Interviewer: The target is a YchJ family protein from an unclassified Lentimicrobium.

Target sequence: MIEYCPCGNNKVYEECCKPFIDKKEYPDTAEELMRSRYTAFTLGKVDYIINTHIEKIRPVKERKKMQRWMNSIEWLGLSIVKTEAGQANDEIGMVEFRAIYIEDGYTEALHEQSNFEKIDGKWYYVSGTHLQNDKVYLKY

Starting minibinder: MIEIVEVRREDGRLPVLRLRIDGKLLEARASHLIPRGDHYLAAVFPTDPEDPFMAVVEIPRDQ

The two are predicted to dock like this:
Amino acid sequence: MIEYCPCGNNKVYEECCKPFIDKKEYPDTAEELMRSRYTAFTLGKVDYIINTHIEKIRPVKERKKMQRWMNSIEWLGLSIVKTEAGQANDEIGMVEFRAIYIEDGYTEALHEQSNFEKIDGKWYYVSGTHLQNDKVYLKY
Amino acid sequence: MIEIVEVRREDGRLPVLRLRIDGKLLEARASHLIPRGDHYLAAVFPTDPEDPFMAVVEIPRDQ
Repeated sequence: MIEYCPCGNNKVYEECCKPFIDKKEYPDTAEELMRSRYTAFTLGKVDYIINTHIEKIRPVKERKKMQRWMNSIEWLGLSIVKTEAGQANDEIGMVEFRAIYIEDGYTEALHEQSNFEKIDGKWYYVSGTHLQNDKVYLKY
Repeated sequence: MIEIVEVRREDGRLPVLRLRIDGKLLEARASHLIPRGDHYLAAVFPTDPEDPFMAVVEIPRDQ
């Protein structure tokens, strides 16, 4: 059975986010970094999240807390709404996305604009702004 | 009110769905399929990113 990447890029994990998470390749764009960070969240890869944060505010002291939180969340999906800059030749980028997850048995939604910077040829997460969530419909 | 009108599956692609939400016919794409016994649980997002909805639905598993 083919295992699609959790990031929703319509590719298998081994050809999508795995090379980035395993540190065999670096993302070329802000969107690639964002998708790989989402996938790392779904897989509990806490060190990837920490190491891809901009160094100035890297949350190294929060590792255990982050790991516990990541272990308690079930991510259901990700959709990119838009990007601004963040291409291979850019130095800054923004990725706006929606995601749905389950926390403590409740379905939750996230709508965020994330900011990224390229430093020495590598993209890093800088910050995020939460937007008001759209309606989430449940049909089961 | 939400209804699944149609689920389209193509080899190598995640499913596209036609949904009726409050009487309006809308198109959405599944971003990931999570197995749940005889079905998948799926977060689906509008193919038009300006549409203001998200959904979690059950999709029958393919044979």

Designer: All structures and binding effects here are computed predictions, not experimental measurements.

Interviewer: The first candidate swaps binder methionine 54 to valine and valine 56 to leucine. What happens?

Designer: Predicted affinity is about the same, so the starting design remains the template. Both sit on a binder strand that pairs with the target's Lys135 to Lys139, and those backbone hydrogen bonds survive. Val54 no longer reaches target Arg98 or Asp134, while Leu56 loses Ile100 and Tyr140. Backbone pairing may explain the tolerance.

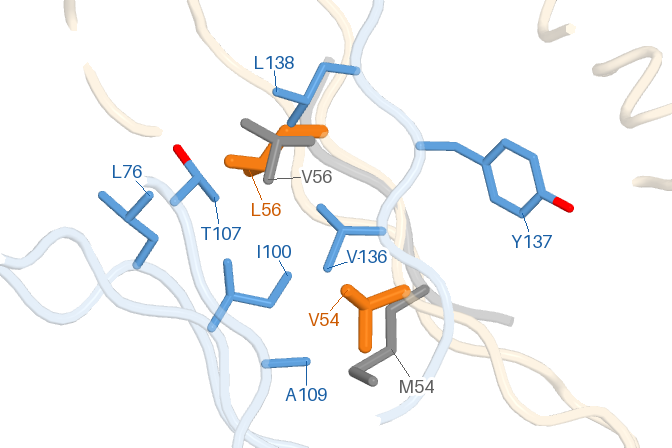
Methionine 54 to valine and valine 56 to leucine near target Leu76, Ile100 and Val136, with old side chains gray, new ones orange and target residues blue. The close-ups each come from a single predicted structure, whose polar contacts are dashed; the discussion ignores those that don't recur across predictions.

Interviewer: What about arginine 13 to methionine, serine 31 to aspartate, phenylalanine 45 to arginine and methionine 54 to leucine?

Designer: Predicted affinity is far lower, with no reliable bound structure. The template's loop residues Arg13 and Ser31 hydrogen-bond to target Tyr4 and Leu78. Its Phe45 lies across two target strands, covering Gly77 to Ser79 and Arg98 to Ile100. A charge may suit that patch poorly, though any of the swaps could contribute.

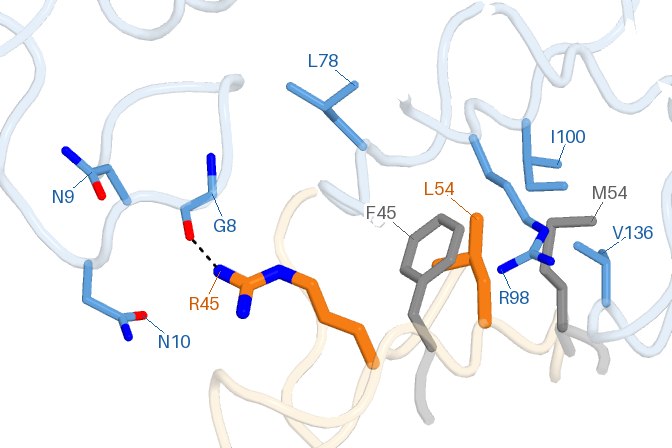
Methionine 54 to leucine and phenylalanine 45 to arginine, with target Leu78, Arg98, Ile100 and Val136.

Interviewer: And aspartate 22 to glutamate with phenylalanine 45 to leucine?

Designer: Again, predicted affinity is much lower, and no dependable pose emerges. Glutamate lengthens a loop side chain that hydrogen-bonds to target Tyr137. Leucine keeps position 45 hydrophobic but lacks the broad, flat ring. Either could spoil the fit.

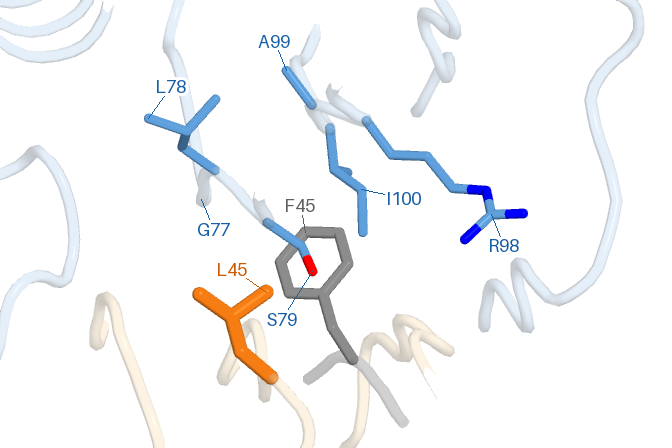
Phenylalanine 45 to leucine beside target Gly77, Leu78, Arg98 and Ile100.

Interviewer: What does proline 52 to arginine do?

Designer: It gives higher predicted affinity and becomes the template. Pro52, on the pairing strand, only grazes the target. Arg52 packs against target Asn133 and forms a backbone hydrogen bond with Lys135, while binder Asp22 gains a salt bridge to that lysine. Proline has no backbone NH, so replacing it plausibly extends the pairing, outweighing the nearby positive charge of target Arg98.

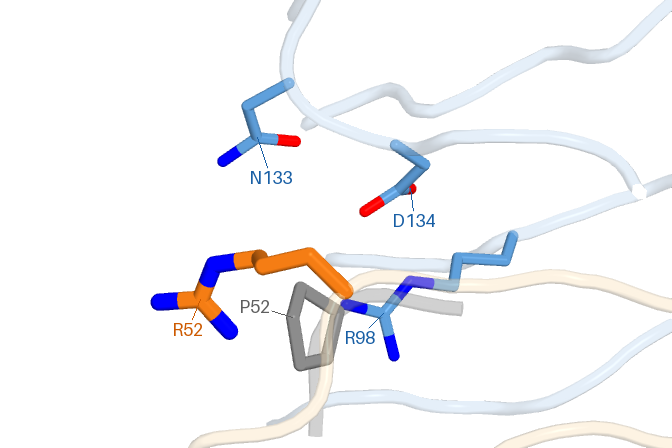
Proline 52 to arginine near target Arg98, Asn133 and Asp134.

Interviewer: How does isoleucine 34 to methionine fare?

Designer: Predicted affinity is essentially unchanged, and the template stays. This strand position rests on target Leu76. Methionine keeps that hydrophobic contact and also reaches Glu74, without apparent benefit.

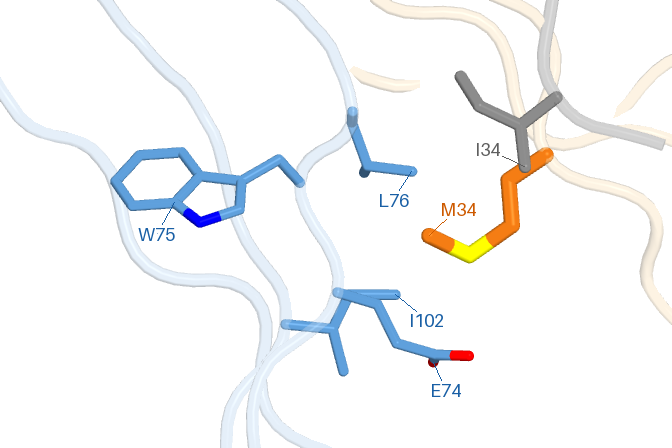
Isoleucine 34 to methionine beside target Glu74 and Leu76.

Interviewer: And valine 57 to tyrosine?

Designer: That swap alone makes predicted affinity far lower. Both side chains touch target Lys139 from the pairing strand, but binder Val56 loses its packing on target Tyr140, and Asp22 its packing on Tyr137. The bulky ring may disturb its surroundings, though these changes hardly explain so large a drop.

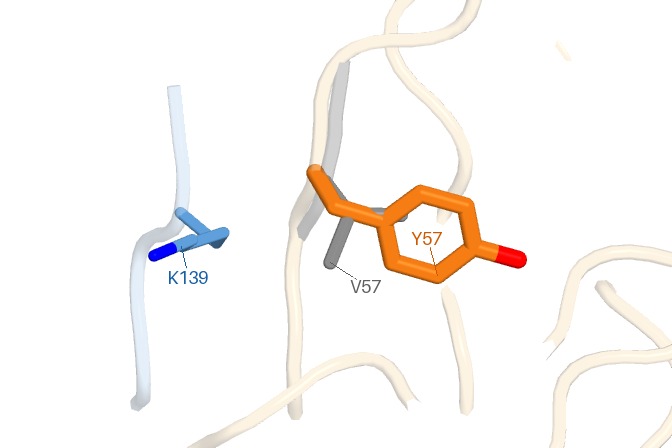
Valine 57 to tyrosine next to target Lys139.

Interviewer: Suppose we swap methionine 1 to lysine, glycine 12 to isoleucine, histidine 32 to isoleucine and phenylalanine 45 to glutamate.

Designer: Predicted affinity ends up far lower, and the binder cannot be placed reliably. Met1 makes little contact, but the template's loop residues Gly12 and His32 hydrogen-bond to target Tyr4 and Pro6. Isoleucine restricts the backbone at 12 and removes the polar ring at 32. Glutamate puts a charge where Phe45 packs. The effects cannot be separated.

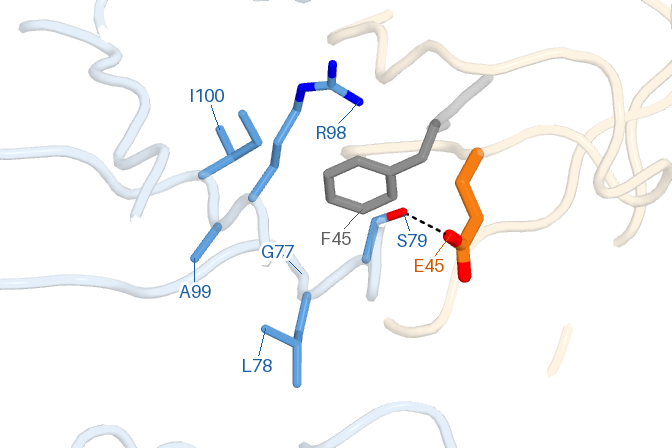
Phenylalanine 45 to glutamate against target Gly77 to Ser79 and Arg98 to Ile100.

Interviewer: What about phenylalanine 45 to leucine with valine 56 to glutamate?

Designer: The pair has much lower predicted affinity and no trustworthy pose. Binder Val56 nestles among target Leu76, Ile100, Leu138 and Tyr140, where burying a carboxylate should be costly. Losing the Phe45 ring may matter too.

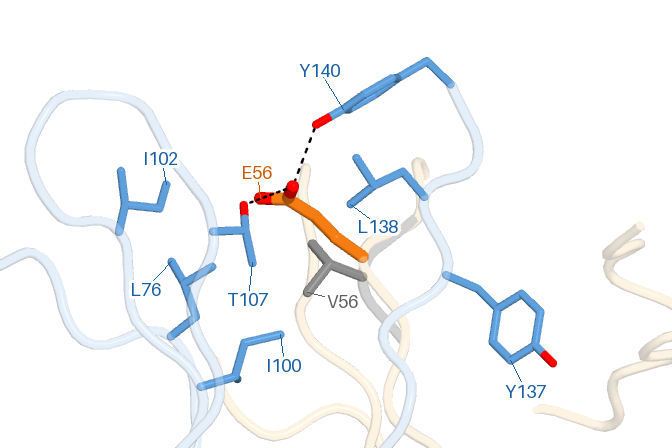
Valine 56 to glutamate among target Leu76, Ile100, Leu138 and Tyr140.

Interviewer: How about isoleucine 21 to leucine and valine 57 to isoleucine?

Designer: Predicted affinity is higher, and both swaps enter the template. Strand residue Leu21 packs on target Tyr137 as isoleucine does, while Ile57 has less contact with target Lys139 than valine. The contacts don't account for the gain, and neither swap can take sole credit.

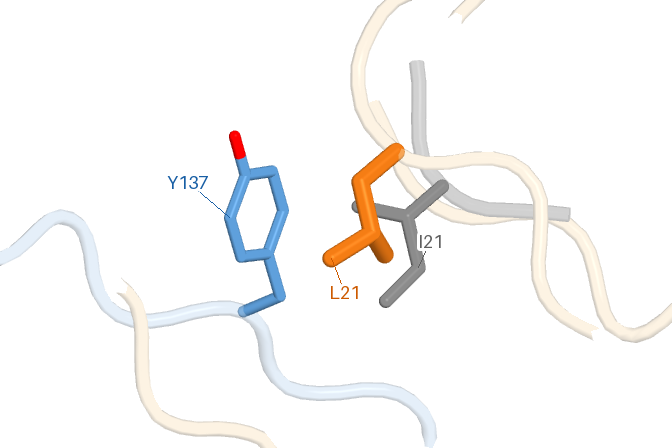
Isoleucine 21 to leucine beside target Tyr137.

Interviewer: Then leucine 21 to alanine with arginine 52 to lysine?

Designer: That leaves predicted affinity far lower. Ala21 still touches target Tyr137 but offers much less hydrophobic surface. Lys52 keeps the backbone bond to target Lys135 and the like charge near Arg98, yet loses Asn133. Thinner packing at either site could be responsible.

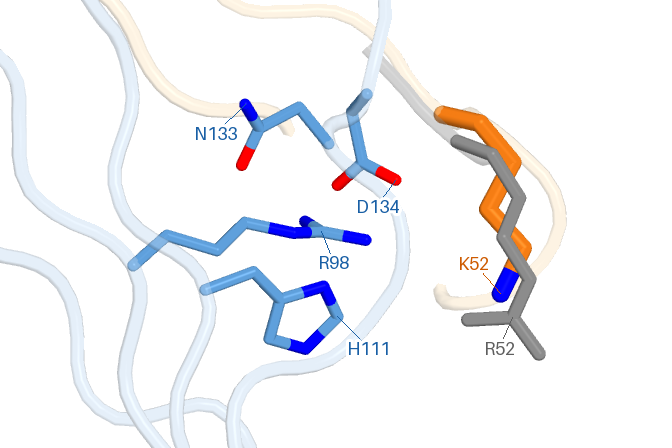
Arginine 52 to lysine near target Arg98, Asn133 and Asp134.

Interviewer: What comes of phenylalanine 45 to histidine and arginine 52 to glutamate?

Designer: Much lower predicted affinity, with the binder shifting position. His45 retains only target Ser79 from the broad patch under phenylalanine. Glu52 makes salt bridges with target Arg98 and Lys135, but approaches the like-charged Glu96 and loses the backbone bond. Binder Asp22 also loses its bridge to Lys135. The new charge pairs apparently cannot compensate.

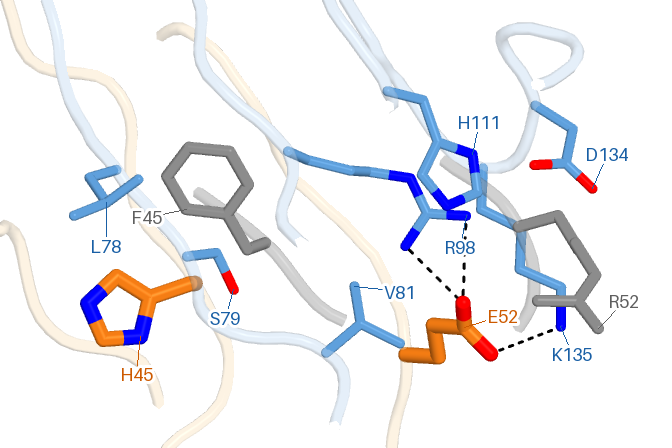
Phenylalanine 45 to histidine and arginine 52 to glutamate, with target Ser79, Arg98 and Lys135.

Interviewer: Take isoleucine 2 to tryptophan, leucine 21 to phenylalanine, aspartate 22 to tyrosine and phenylalanine 53 to threonine.

Designer: Predicted affinity is lower. All these binder positions contact target Tyr137 in the template. Phe21 still packs there, but Trp2 keeps only target Lys139, and Thr53 just brushes the ring. Tyr22 packs too, but gives up aspartate's hydrogen bond to Tyr137 and salt bridge to Lys135. Added aromatic bulk seems a poor trade for those interactions.

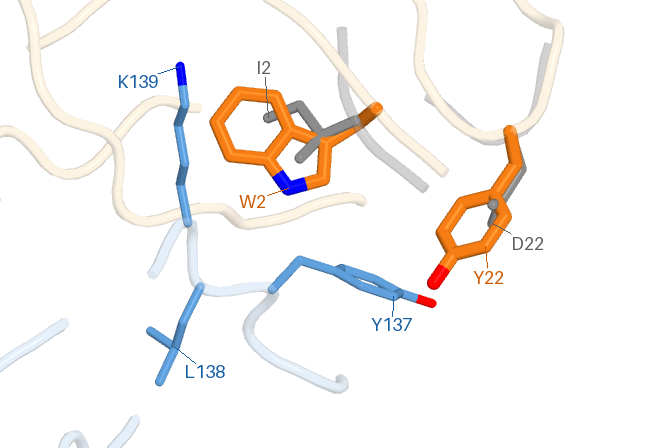
Isoleucine 2 to tryptophan and aspartate 22 to tyrosine near target Tyr137 and Lys139, with the old binder overlaid on the new pose.

Interviewer: And alanine 55 to isoleucine?

Designer: There is no real change in predicted affinity, so Ala55 stays. The larger side chain, on the pairing strand, turns a glancing contact with target Tyr137 into packing. It evidently has room, but extra contact need not help.

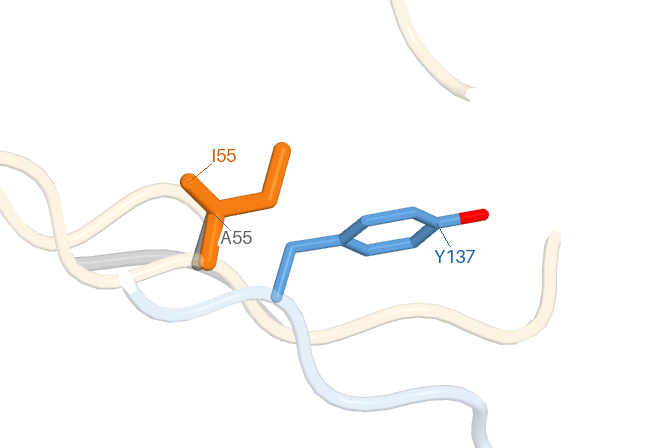
Alanine 55 to isoleucine beside target Tyr137.

Interviewer: What about serine 31 to proline, histidine 32 to methionine, isoleucine 34 to tyrosine and glutamate 58 to arginine?

Designer: Together they give higher predicted affinity and form the new template. Pro31 settles on target Gly77, where serine only skims Leu78. Met32 packs on target Pro6, giving up histidine's hydrogen bond and its contacts with Leu76 to Leu78. Tyr34 keeps target Leu76 and adds a hydrogen bond to the Trp75 backbone. Arg58 trades backbone pairing with target Lys139 for a bond to the Tyr140 backbone. Binder Leu41 and Ala43 also gain packing on Leu76. The group may seat the binder better, but no swap is isolated.

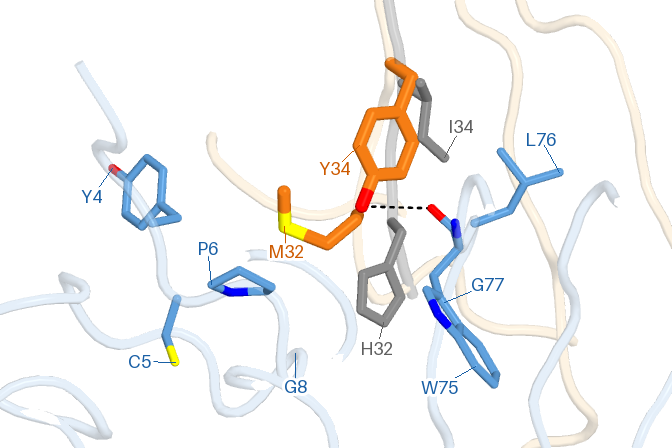
Histidine 32 to methionine and isoleucine 34 to tyrosine, with target Pro6, Trp75 and Leu76.

Interviewer: How do aspartate 11 to threonine, leucine 14 to tyrosine, alanine 43 to valine and proline 46 to glutamate fare?

Designer: Predicted affinity is far lower, with no credible pose. In the template's loop, Asp11 has no lasting target contact and Leu14 touches target Asn10. On a strand, Ala43 fits against target Leu76 and Ile100, and Pro46 against Arg98. Valine might crowd that fit, or losing proline might loosen the fold, but the cause is unresolved.

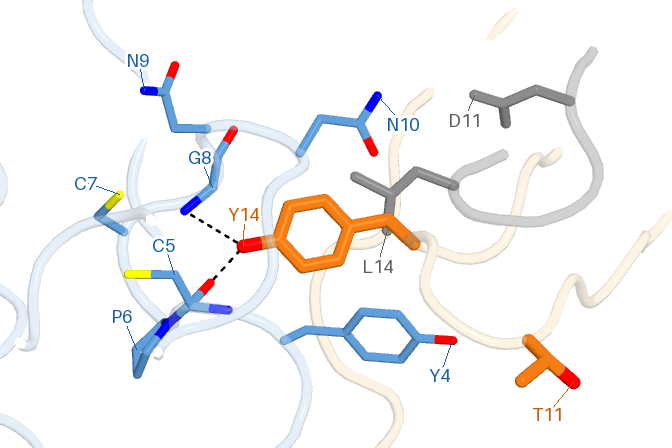
Leucine 14 to tyrosine and aspartate 11 to threonine near target Tyr4, Gly8 and Asn10.

Interviewer: And phenylalanine 53 to lysine with methionine 54 to proline?

Designer: Predicted affinity comes out much lower, and the bound structure is uncertain. Phe53 touches the target only lightly, but Met54 packs on target Ile100, Ala109 and Val136 and pairs with Lys135 and Tyr137. Proline cannot donate a backbone hydrogen bond, so broken pairing is a likely cause, though lysine may contribute.

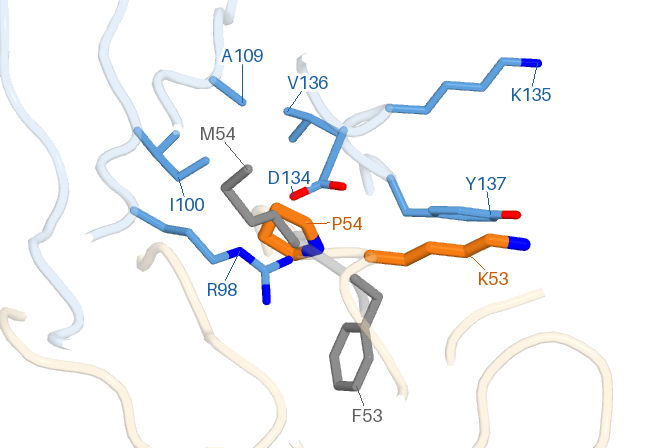
Methionine 54 to proline and phenylalanine 53 to lysine, with target Ile100, Lys135, Val136 and Tyr137.

Interviewer: What of proline 31 to tyrosine, phenylalanine 53 to leucine, valine 56 to tyrosine and arginine 58 to glutamate?

Designer: This candidate has far lower predicted affinity and no convincing pose. Large rings replace the compact Pro31, against target Gly77, and Val56, against Leu76 and Ile100, so crowding is plausible. It also removes the lightly contacting Phe53 ring and the arginine that binds target Tyr140.

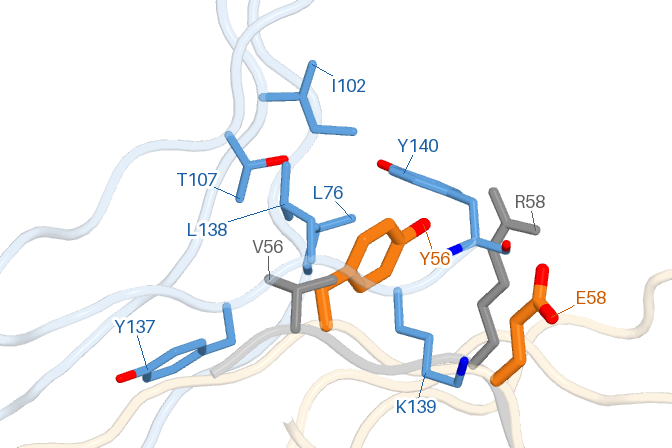
Valine 56 to tyrosine and arginine 58 to glutamate near target Leu76, Lys139 and Tyr140.

Interviewer: And leucine 14 to histidine, leucine 21 to histidine, arginine 36 to tyrosine and leucine 41 to isoleucine?

Designer: Predicted affinity is much lower. His14 adds contact with target Gly8. His21 hydrogen-bonds to target Tyr137, but binder Asp22 loses its hold on that ring. On the binder's strands, Tyr36 forfeits the salt bridge to target Glu74, and Ile41 keeps Tyr140 but loses Leu76. These losses probably outweigh the gains.

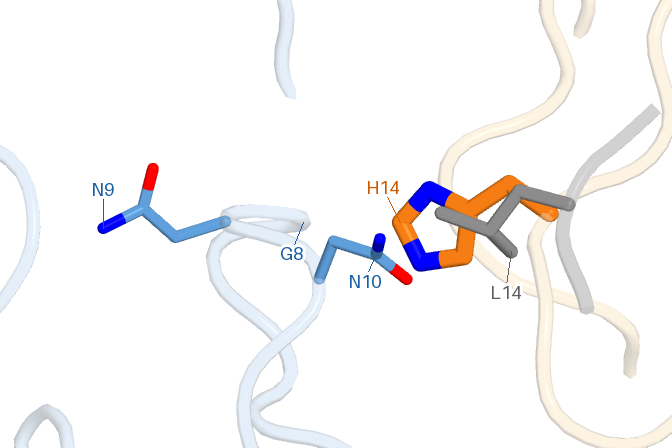
Leucine 14 to histidine beside target Gly8, Asn9 and Asn10.

Interviewer: Which design is best overall?

Designer: The template carrying Leu21, Pro31, Met32, Tyr34, Arg52, Ile57 and Arg58. Its predicted affinity is far higher than the starting design's, and its interface is modelled with confidence.

Final sequence: MIEIVEVRREDGRLPVLRLRLDGKLLEARAPMLYPRGDHYLAAVFPTDPEDRFMAVIRIPRDQ

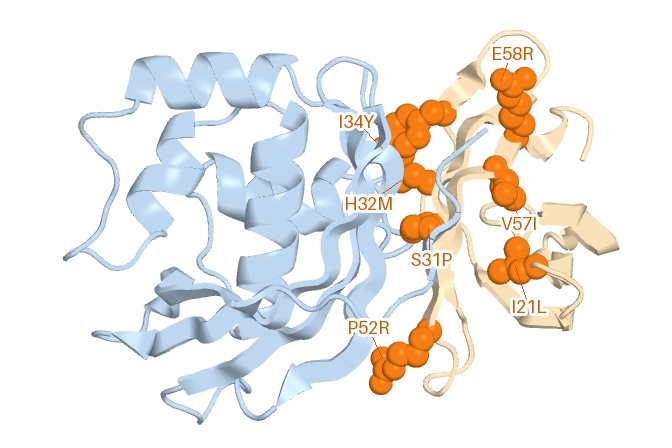
The whole final complex, with the target pale blue, the binder pale orange and side chains that differ from the start as orange spheres.

Interviewer: So what does this target want from a binder?

Designer: The predictions favor a strand that pairs with the target around Lys135 to Tyr137, with arginine rather than proline at binder position 52 and aliphatic side chains at 54 and 56. They favor covering target Leu76 and Ile100 with Leu41, a small Ala43 and the broad ring of Phe45. Every candidate lacking that ring has far lower predicted affinity, although each carries other swaps.

Around that core, the favored binder has Leu21 and Asp22 at target Tyr137, with Asp22 also bridging to Lys135, and Arg36 opposite Glu74. Pro31, Met32, Tyr34 and Arg58 are supported as a group.

Tyrosine at 57 is the clearest thing to avoid. Combined swaps also argue against proline at 54, charge at 45, charge or a large ring at 56, and small or polar residues at 21.